Designing a minibinder against a BrnT family toxin

The target is a BrnT family toxin from Alphaproteobacteria, or possibly one domain of it: MKIAFDPAKDASNIAKHGLSLGGFHGFDTDVVAIVDDRFDYGETRFQARGRINGIGYCVIYVETDEGVRVISVRRAHDKEMRRYE

The starting binder is: SKKAVKALAEALFENVMDIKNKLIDVMDEITKGSGVDSDKVWDAVEAIFKKRAKEVNKFKKSGDLSAISTILKGLAKDVKNLINSVVDAVNQ

Co-folded model of the target and the binder:
Amino acid sequence: MKIAFDPAKDASNIAKHGLSLGGFHGFDTDVVAIVDDRFDYGETRFQARGRINGIGYCVIYVETDEGVRVISVRRAHDKEMRRYE
Amino acid sequence: SKKAVKALAEALFENVMDIKNKLIDVMDEITKGSGVDSDKVWDAVEAIFKKRAKEVNKFKKSGDLSAISTILKGLAKDVKNLINSVVDAVNQ
């Protein structure tokens, strides 16, 4: 599985969340992804919540033929993790 | 143009969601160590932003630029009312 990202989205994610999209290499545990239907993006985006070294994250991504394209990465609130983990 | 409206709607949605994330951080800090039910506060935040996200999607379809001001004014009022309610609950 290949993990790709757009440099412009990477810059935005660093500015907003202090995290590089290039630093995401997958979660430590299996996760359930749900379709991100909060907004009509004109493409199918997924939300996945999982832990990396015990810290919860929320990742938005698009499926590609070779893997995924990561759109955003942020730390997830503990309440959020309990609801979606 | 339709392309410009689509880009503006997506930017508006992203900014609205950024506000949601920051509001959650503020609510967590305000309620820290209090007896306030954090699940109820979380649910209230979710309801506000679900409503406003639906309005942004409607703006994307209509292209009516006046909707932007209406959405932002409504969001500001909802956030103000929630903060006041949570502060009042913490002080009881």

All structures here are computed, and every statement about binding is a prediction drawn from them, not a measurement.

1. True or false: changing asparagine 21 to tyrosine, in the binder's first helix, favors binding. False; predicted binding is about the same. Asn21 rests against the target's Arg74, and tyrosine keeps that contact while adding a hydrogen bond to it. Elsewhere, binder Asp28 stops packing against target His77, which may offset the gain. The starting binder remains the working design.

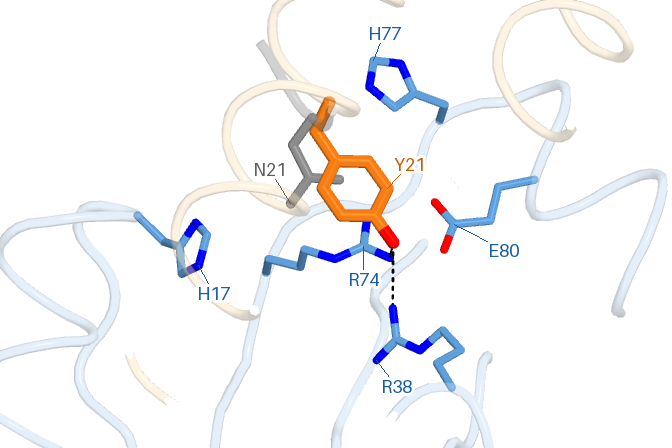
Asparagine 21 to tyrosine near target Arg38, Arg74 and His77, with the old side chain gray, the new one orange and target residues blue. Only one of the repeated predictions is pictured each time, with dashes for its possible hydrogen bonds; only those that persist from model to model count as bonds in the text.

2. Is it likely to hurt if the first helix takes both glutamate 10 to alanine and phenylalanine 13 to tyrosine? Yes, predicted binding weakens. Binder Glu10 forms a salt bridge with target Arg45 and touches target Phe39, while binder Phe13 lies against the target loop residues Arg38, Phe39 and Tyr41. The candidate cannot be placed reliably on the target, and we cannot separate the effect of the lost charge from that of the added hydroxyl. Neither replacement is kept.

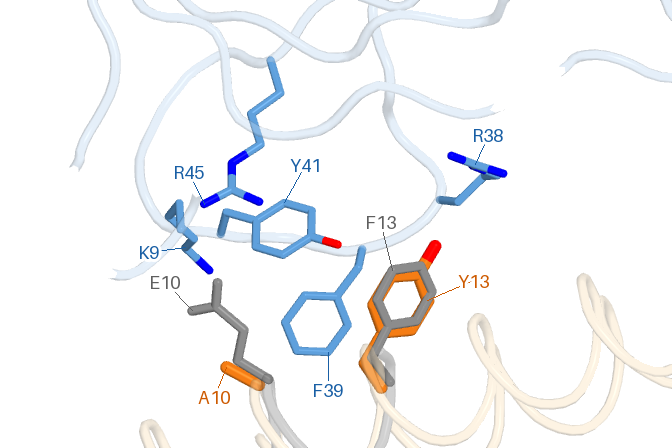
Glutamate 10 to alanine and phenylalanine 13 to tyrosine, beside target Arg38, Phe39, Tyr41 and Arg45.

3. What happens to affinity when the binder's second helix takes aspartate 39 to asparagine? Predicted affinity falls. The aspartate forms salt bridges with the target's Lys79 and Arg83, whereas asparagine only grazes Lys79, and binder Asp28 also loses its packing on target His77. Since the two side chains are nearly the same size, the negative charge is probably what matters. Asp39 stays.

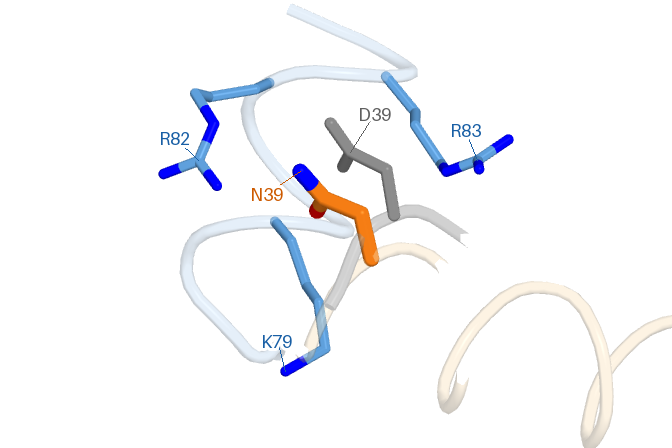
Aspartate 39 to asparagine, with target Lys79, Arg82 and Arg83.

4. True or false: aspartate 43 to tryptophan, together with asparagine 57 to arginine, favors binding. False; predicted binding is far weaker. In the second helix, Asp43 pairs with target Arg83, and Asn57 hydrogen-bonds to the backbone of target Arg38 and Asp40 while touching target Phe39. No dependable complex emerges. Removing a salt bridge or disturbing those backbone bonds could each be responsible, and both replacements are dropped.

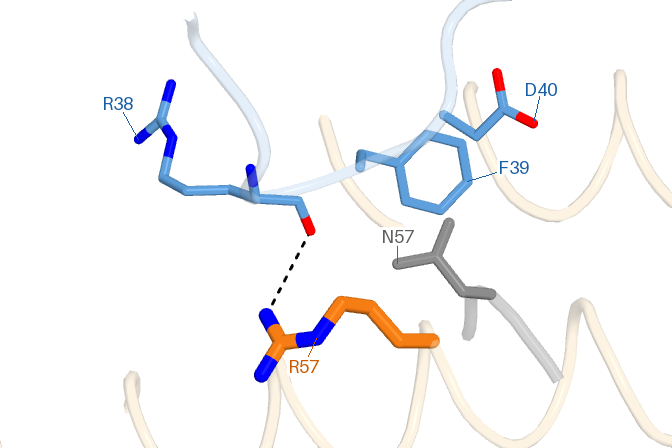
Asparagine 57 to arginine, beside target Arg38, Phe39 and Asp40.

5. Would glutamate 14 to phenylalanine be likely to harm the interaction? Yes, the predicted loss is large. From the first helix, Glu14 makes salt bridges with both Lys9 and Lys16 of the target. With phenylalanine, the binder's position becomes uncertain. An uncharged ring cannot balance two lysines, which plausibly explains the loss, and the glutamate is retained.

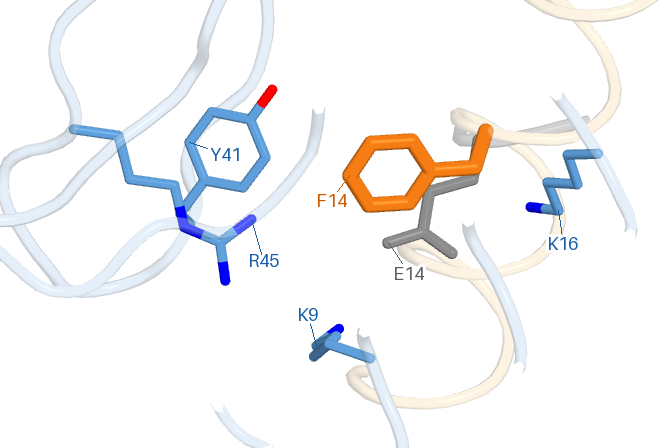
Glutamate 14 to phenylalanine, near target Lys9 and Lys16.

6. How does affinity respond to valine 56 to isoleucine, in the second helix? It is predicted to hold steady. Both side chains pack against the target's Phe39. They are similarly branched and nonpolar, and the extra carbon seems to find room without adding anything useful. The working design keeps valine.

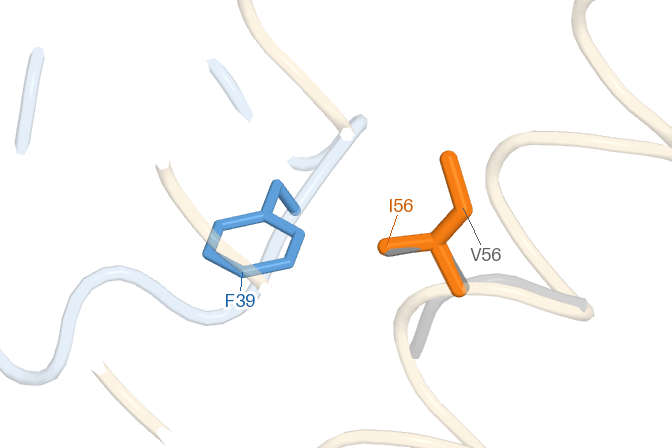
Valine 56 to isoleucine, next to target Phe39.

7. True or false: aspartate 18 to tyrosine, in the first helix, favors binding. False; computed binding hardly changes. Asp18 lies against target Lys16 and forms a salt bridge with it. Tyrosine gives up the charge pairing but packs against both Lys16 and the neighboring target His17, so broader contact may make up for it. The candidate is not adopted.

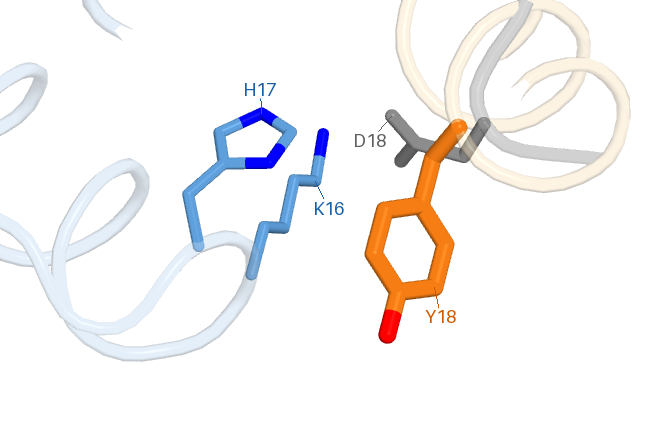
Aspartate 18 to tyrosine, with target Lys16 and His17.

8. Should we expect harm from combining phenylalanine 13 to threonine with aspartate 43 to glutamate? Yes, predicted binding drops sharply. The model offers no trustworthy arrangement of the two proteins. Threonine is much smaller than the ring that covers target Arg38, Phe39 and Tyr41, while glutamate preserves the charge that pairs with target Arg83. Chemistry makes position 13 the likelier cause, but this candidate cannot prove it, and both replacements are discarded.

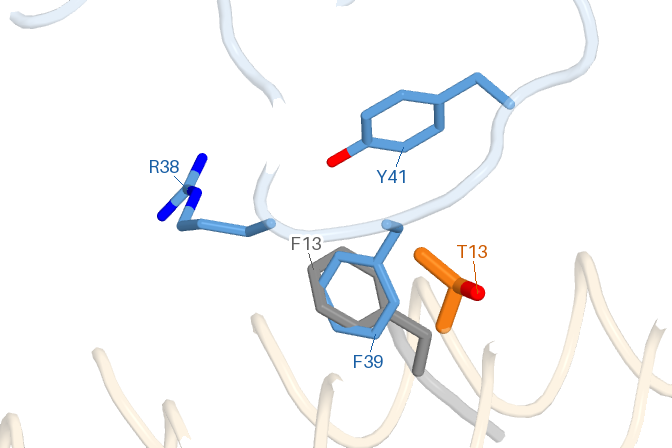
Phenylalanine 13 to threonine, beside target Arg38, Phe39 and Tyr41.

9. What happens to affinity with phenylalanine 13 to lysine alone? Predicted affinity falls a long way. The binder again has no well-defined position on the target. Lysine removes the ring that meets target Phe39 and Tyr41 and would bring a positive charge near target Arg38, and both effects may contribute. Phe13 stays.

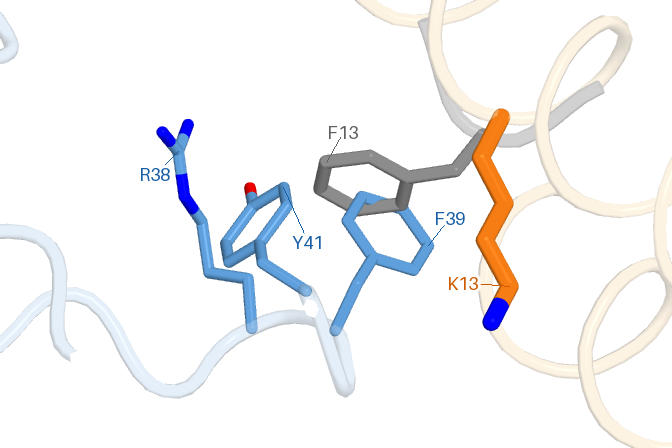
Phenylalanine 13 to lysine, with target Arg38, Phe39 and Tyr41.

10. True or false: phenylalanine 13 to isoleucine favors binding. False; it is predicted to weaken binding, though less than lysine does. The modeled complex is too uncertain to show new contacts. Isoleucine is nonpolar, so hydrophobicity alone appears insufficient, and the target loop probably needs the size and flat face of phenylalanine. The working design is unchanged.

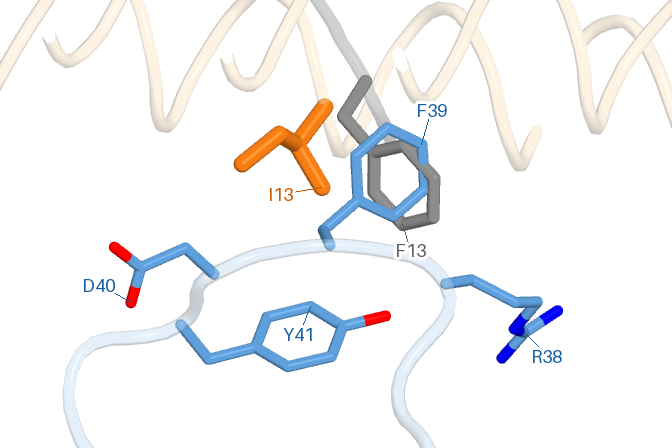
Phenylalanine 13 to isoleucine, alongside the target loop from Arg38 to Tyr41.

11. Is the interaction likely to suffer from alanine 9 to tyrosine plus asparagine 21 to aspartate, both in the first helix? Yes, predicted binding is weaker. Ala9 packs against target Phe39, yet the larger tyrosine scarcely reaches it. Asp21 only brushes target His17 and Arg74, where asparagine sat against Arg74. Binder Asp39 also loses its salt bridge to target Arg83, binder Asp28 its packing on target His77, and binder Lys20 comes near the like-charged target Arg38. The binder may have shifted as a whole, though we cannot say which replacement is responsible. Neither is kept.

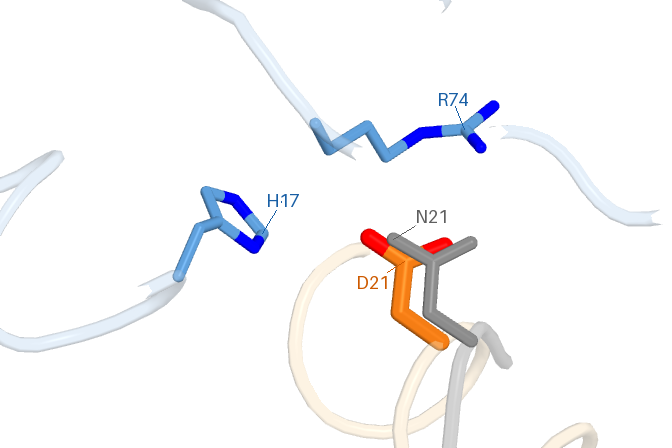
Asparagine 21 to aspartate, near target His17 and Arg74.

12. What becomes of affinity when the second helix takes tryptophan 42 to tyrosine? Predicted affinity rises. Trp42 packs against the target's His77, Lys79, Glu80 and Arg83, and tyrosine keeps all but His77. Binder Lys20 also moves close to target Arg38, a like charge, so the contacts do not explain the gain. Perhaps a smaller ring with a hydroxyl sits more comfortably among these charged side chains. This candidate becomes the working design.

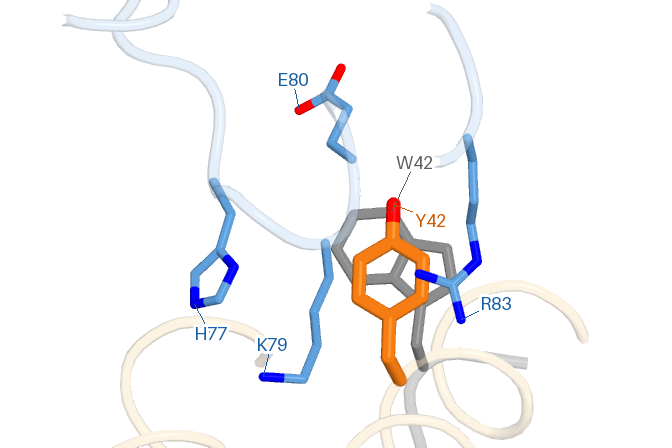
Tryptophan 42 to tyrosine, among target His77, Lys79, Glu80 and Arg83.

13. True or false: changing the new tyrosine 42 to valine favors binding. False; predicted binding is much weaker. Tyr42 lies along target Lys79, Glu80 and Arg83, and with valine no convincing complex forms. Valine is probably too short to span those side chains, suggesting that this position needs a broad ring even if it need not be the largest. Tyr42 remains.

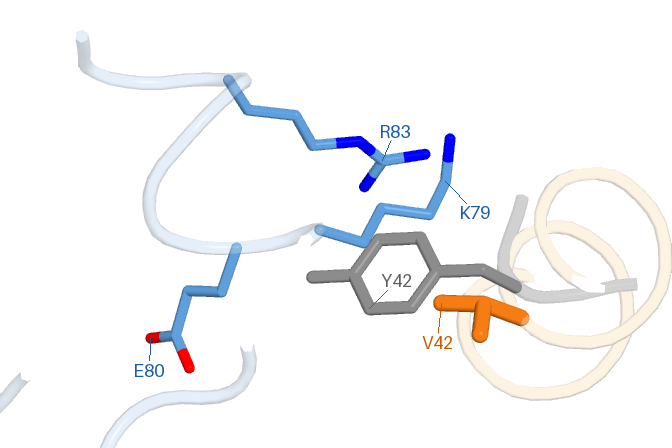
Tyrosine 42 to valine, with target Lys79, Glu80 and Arg83.

14. Would asparagine 57 to tyrosine be expected to hurt? Yes, and the predicted damage is large. The binder's placement is unresolved. Asn57 uses its compact amide to bond to the backbone of target Arg38 and Asp40, a geometry that tyrosine is unlikely to reproduce. The earlier candidate carrying arginine here fits the idea that large side chains are unwelcome, although it had a second replacement. Asn57 is retained.

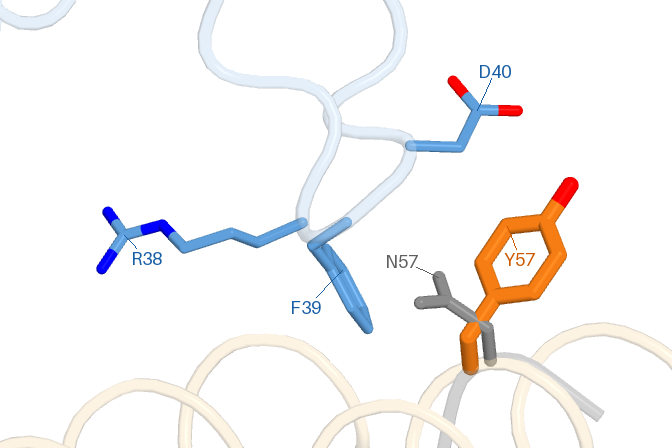
Asparagine 57 to tyrosine, beside target Arg38, Phe39 and Asp40.

15. What does isoleucine 24 to asparagine, in the first helix, do to affinity? Predicted affinity stays about level. Both residues pack against target His77, so that contact does not seem to need a nonpolar side chain. Binder Tyr42 gains contact with the same histidine, while binder Asp28 loses a salt bridge to target Lys79 that it makes in the working design. These changes may cancel, and the replacement is not carried forward.

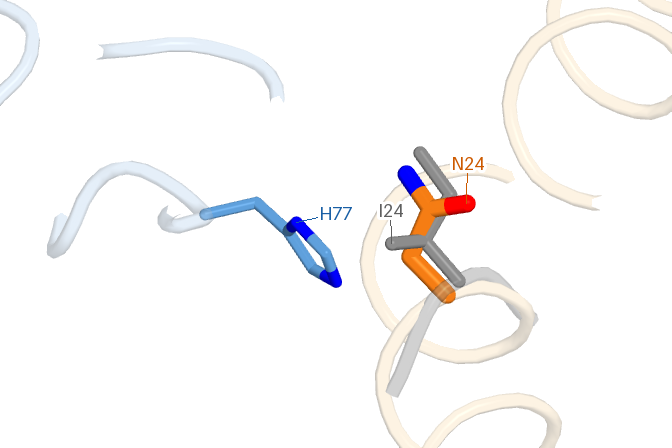
Isoleucine 24 to asparagine, next to target His77.

16. True or false: aspartate 28 to threonine, in the first helix, favors binding. False; the prediction is for weaker binding. Asp28 packs against and hydrogen-bonds to target His77, besides pairing with target Lys79. Threonine makes no lasting contact. Binder Asp25 picks up a hydrogen bond to His77, but binder Asp39 and Tyr42 both lose hold of target Arg83. The aspartate seems to help seat this end of the interface, and it stays.

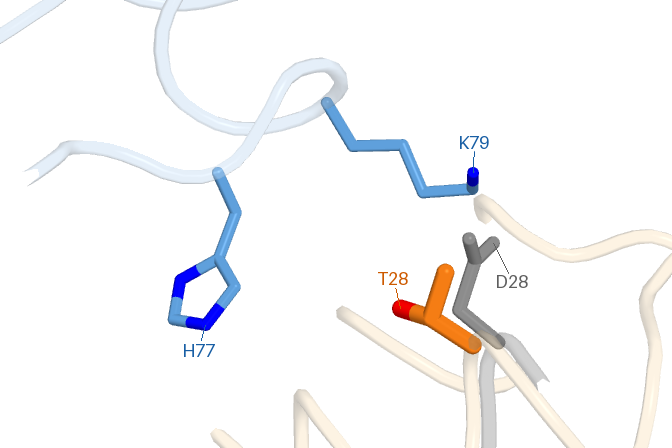
Aspartate 28 to threonine, with target His77 and Lys79.

17. Is asparagine 21 to tyrosine likely to hurt now that the binder carries Tyr42? No, it is predicted to help. Asparagine merely packs against target Arg74, whereas tyrosine does that and hydrogen-bonds to both Arg74 and target Arg38. The first candidate lacked the Arg38 bond and gained nothing overall. The two differ only at position 42, so the value of this tyrosine apparently depends on how the rest of the binder sits. Tyr21 joins the working design.

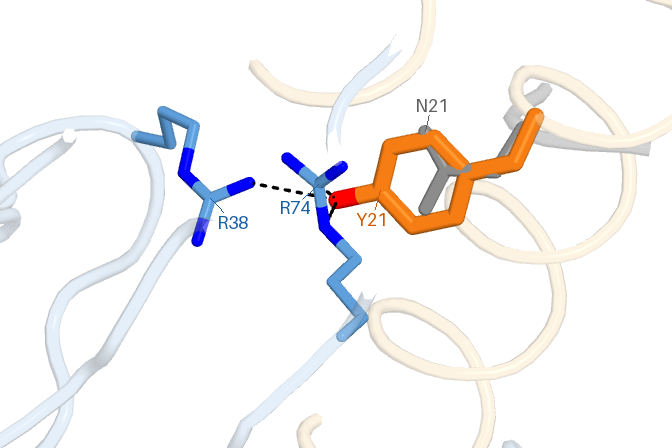
Asparagine 21 to tyrosine, with target Arg38 and Arg74.

18. What happens to affinity with isoleucine 24 to arginine and arginine 52 to alanine together? Predicted affinity rises. Arg24 preserves the packing on target His77 and adds a salt bridge to target Glu80, despite lying near the positive target Arg74. Position 52, in the second helix, has no persistent target contact before or after. Binder Tyr21 and Tyr42 gain packing on target His17 and His77, respectively, while binder Glu10 loses contact with target Tyr41 and binder Asp28 its salt bridge to target Lys79. The new salt bridge is an appealing explanation, but neither replacement is tested alone. Both are kept.

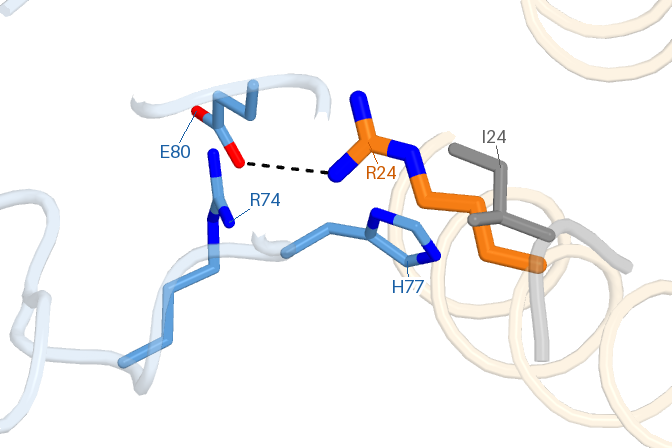
Isoleucine 24 to arginine, among target Arg74, His77 and Glu80.

The best design overall carries Tyr21, Arg24, Tyr42 and Ala52. It is predicted to bind far better than the starting binder, and its interface is modeled with confidence.

Its sequence is: SKKAVKALAEALFENVMDIKYKLRDVMDEITKGSGVDSDKVYDAVEAIFKKAAKEVNKFKKSGDLSAISTILKGLAKDVKNLINSVVDAVNQ

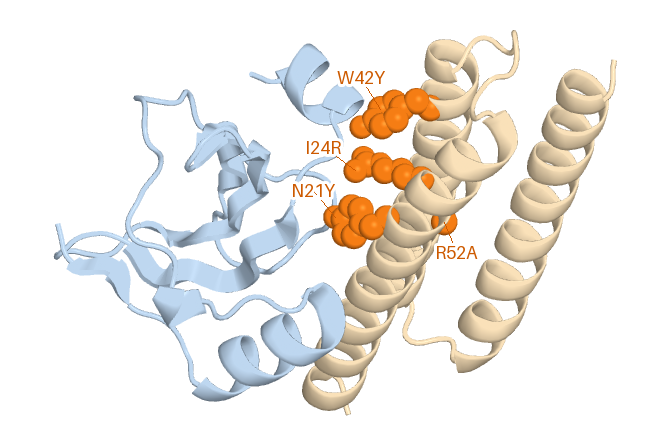
The whole final complex, with the target pale blue, the binder pale orange and the side chains that differ from the start shown as orange spheres.

So what does this target want from a binder? At its loop from Arg38 to Tyr41, the predictions favor phenylalanine at binder position 13 and a compact asparagine at 57 that bonds to the backbone. Binder Ala9 and either valine or isoleucine at 56 pack against the loop's Phe39, and binder Lys60 pairs with its Asp40.

Much of the remaining target surface is positive, and the predictions favor meeting it with acids. Binder Glu14 and Asp39 engage target lysines and arginines, and binder Asp28 holds target His77. Glu10 and Asp43 also form salt bridges, though neither is changed alone. Position 18 is more forgiving, accepting aspartate or tyrosine.

The predictions also favor tyrosine at binder position 42, lying across target Lys79, Glu80 and Arg83, and, in its company, tyrosine at 21, reaching target Arg38 and Arg74. Position 24 tolerates a polar residue, and arginine there can pair with target Glu80, although its benefit is seen only alongside Ala52. They argue against giving up the rings at 13 and 42, putting a bulky residue at 57, or removing the negative charge at 14, 28 or 39.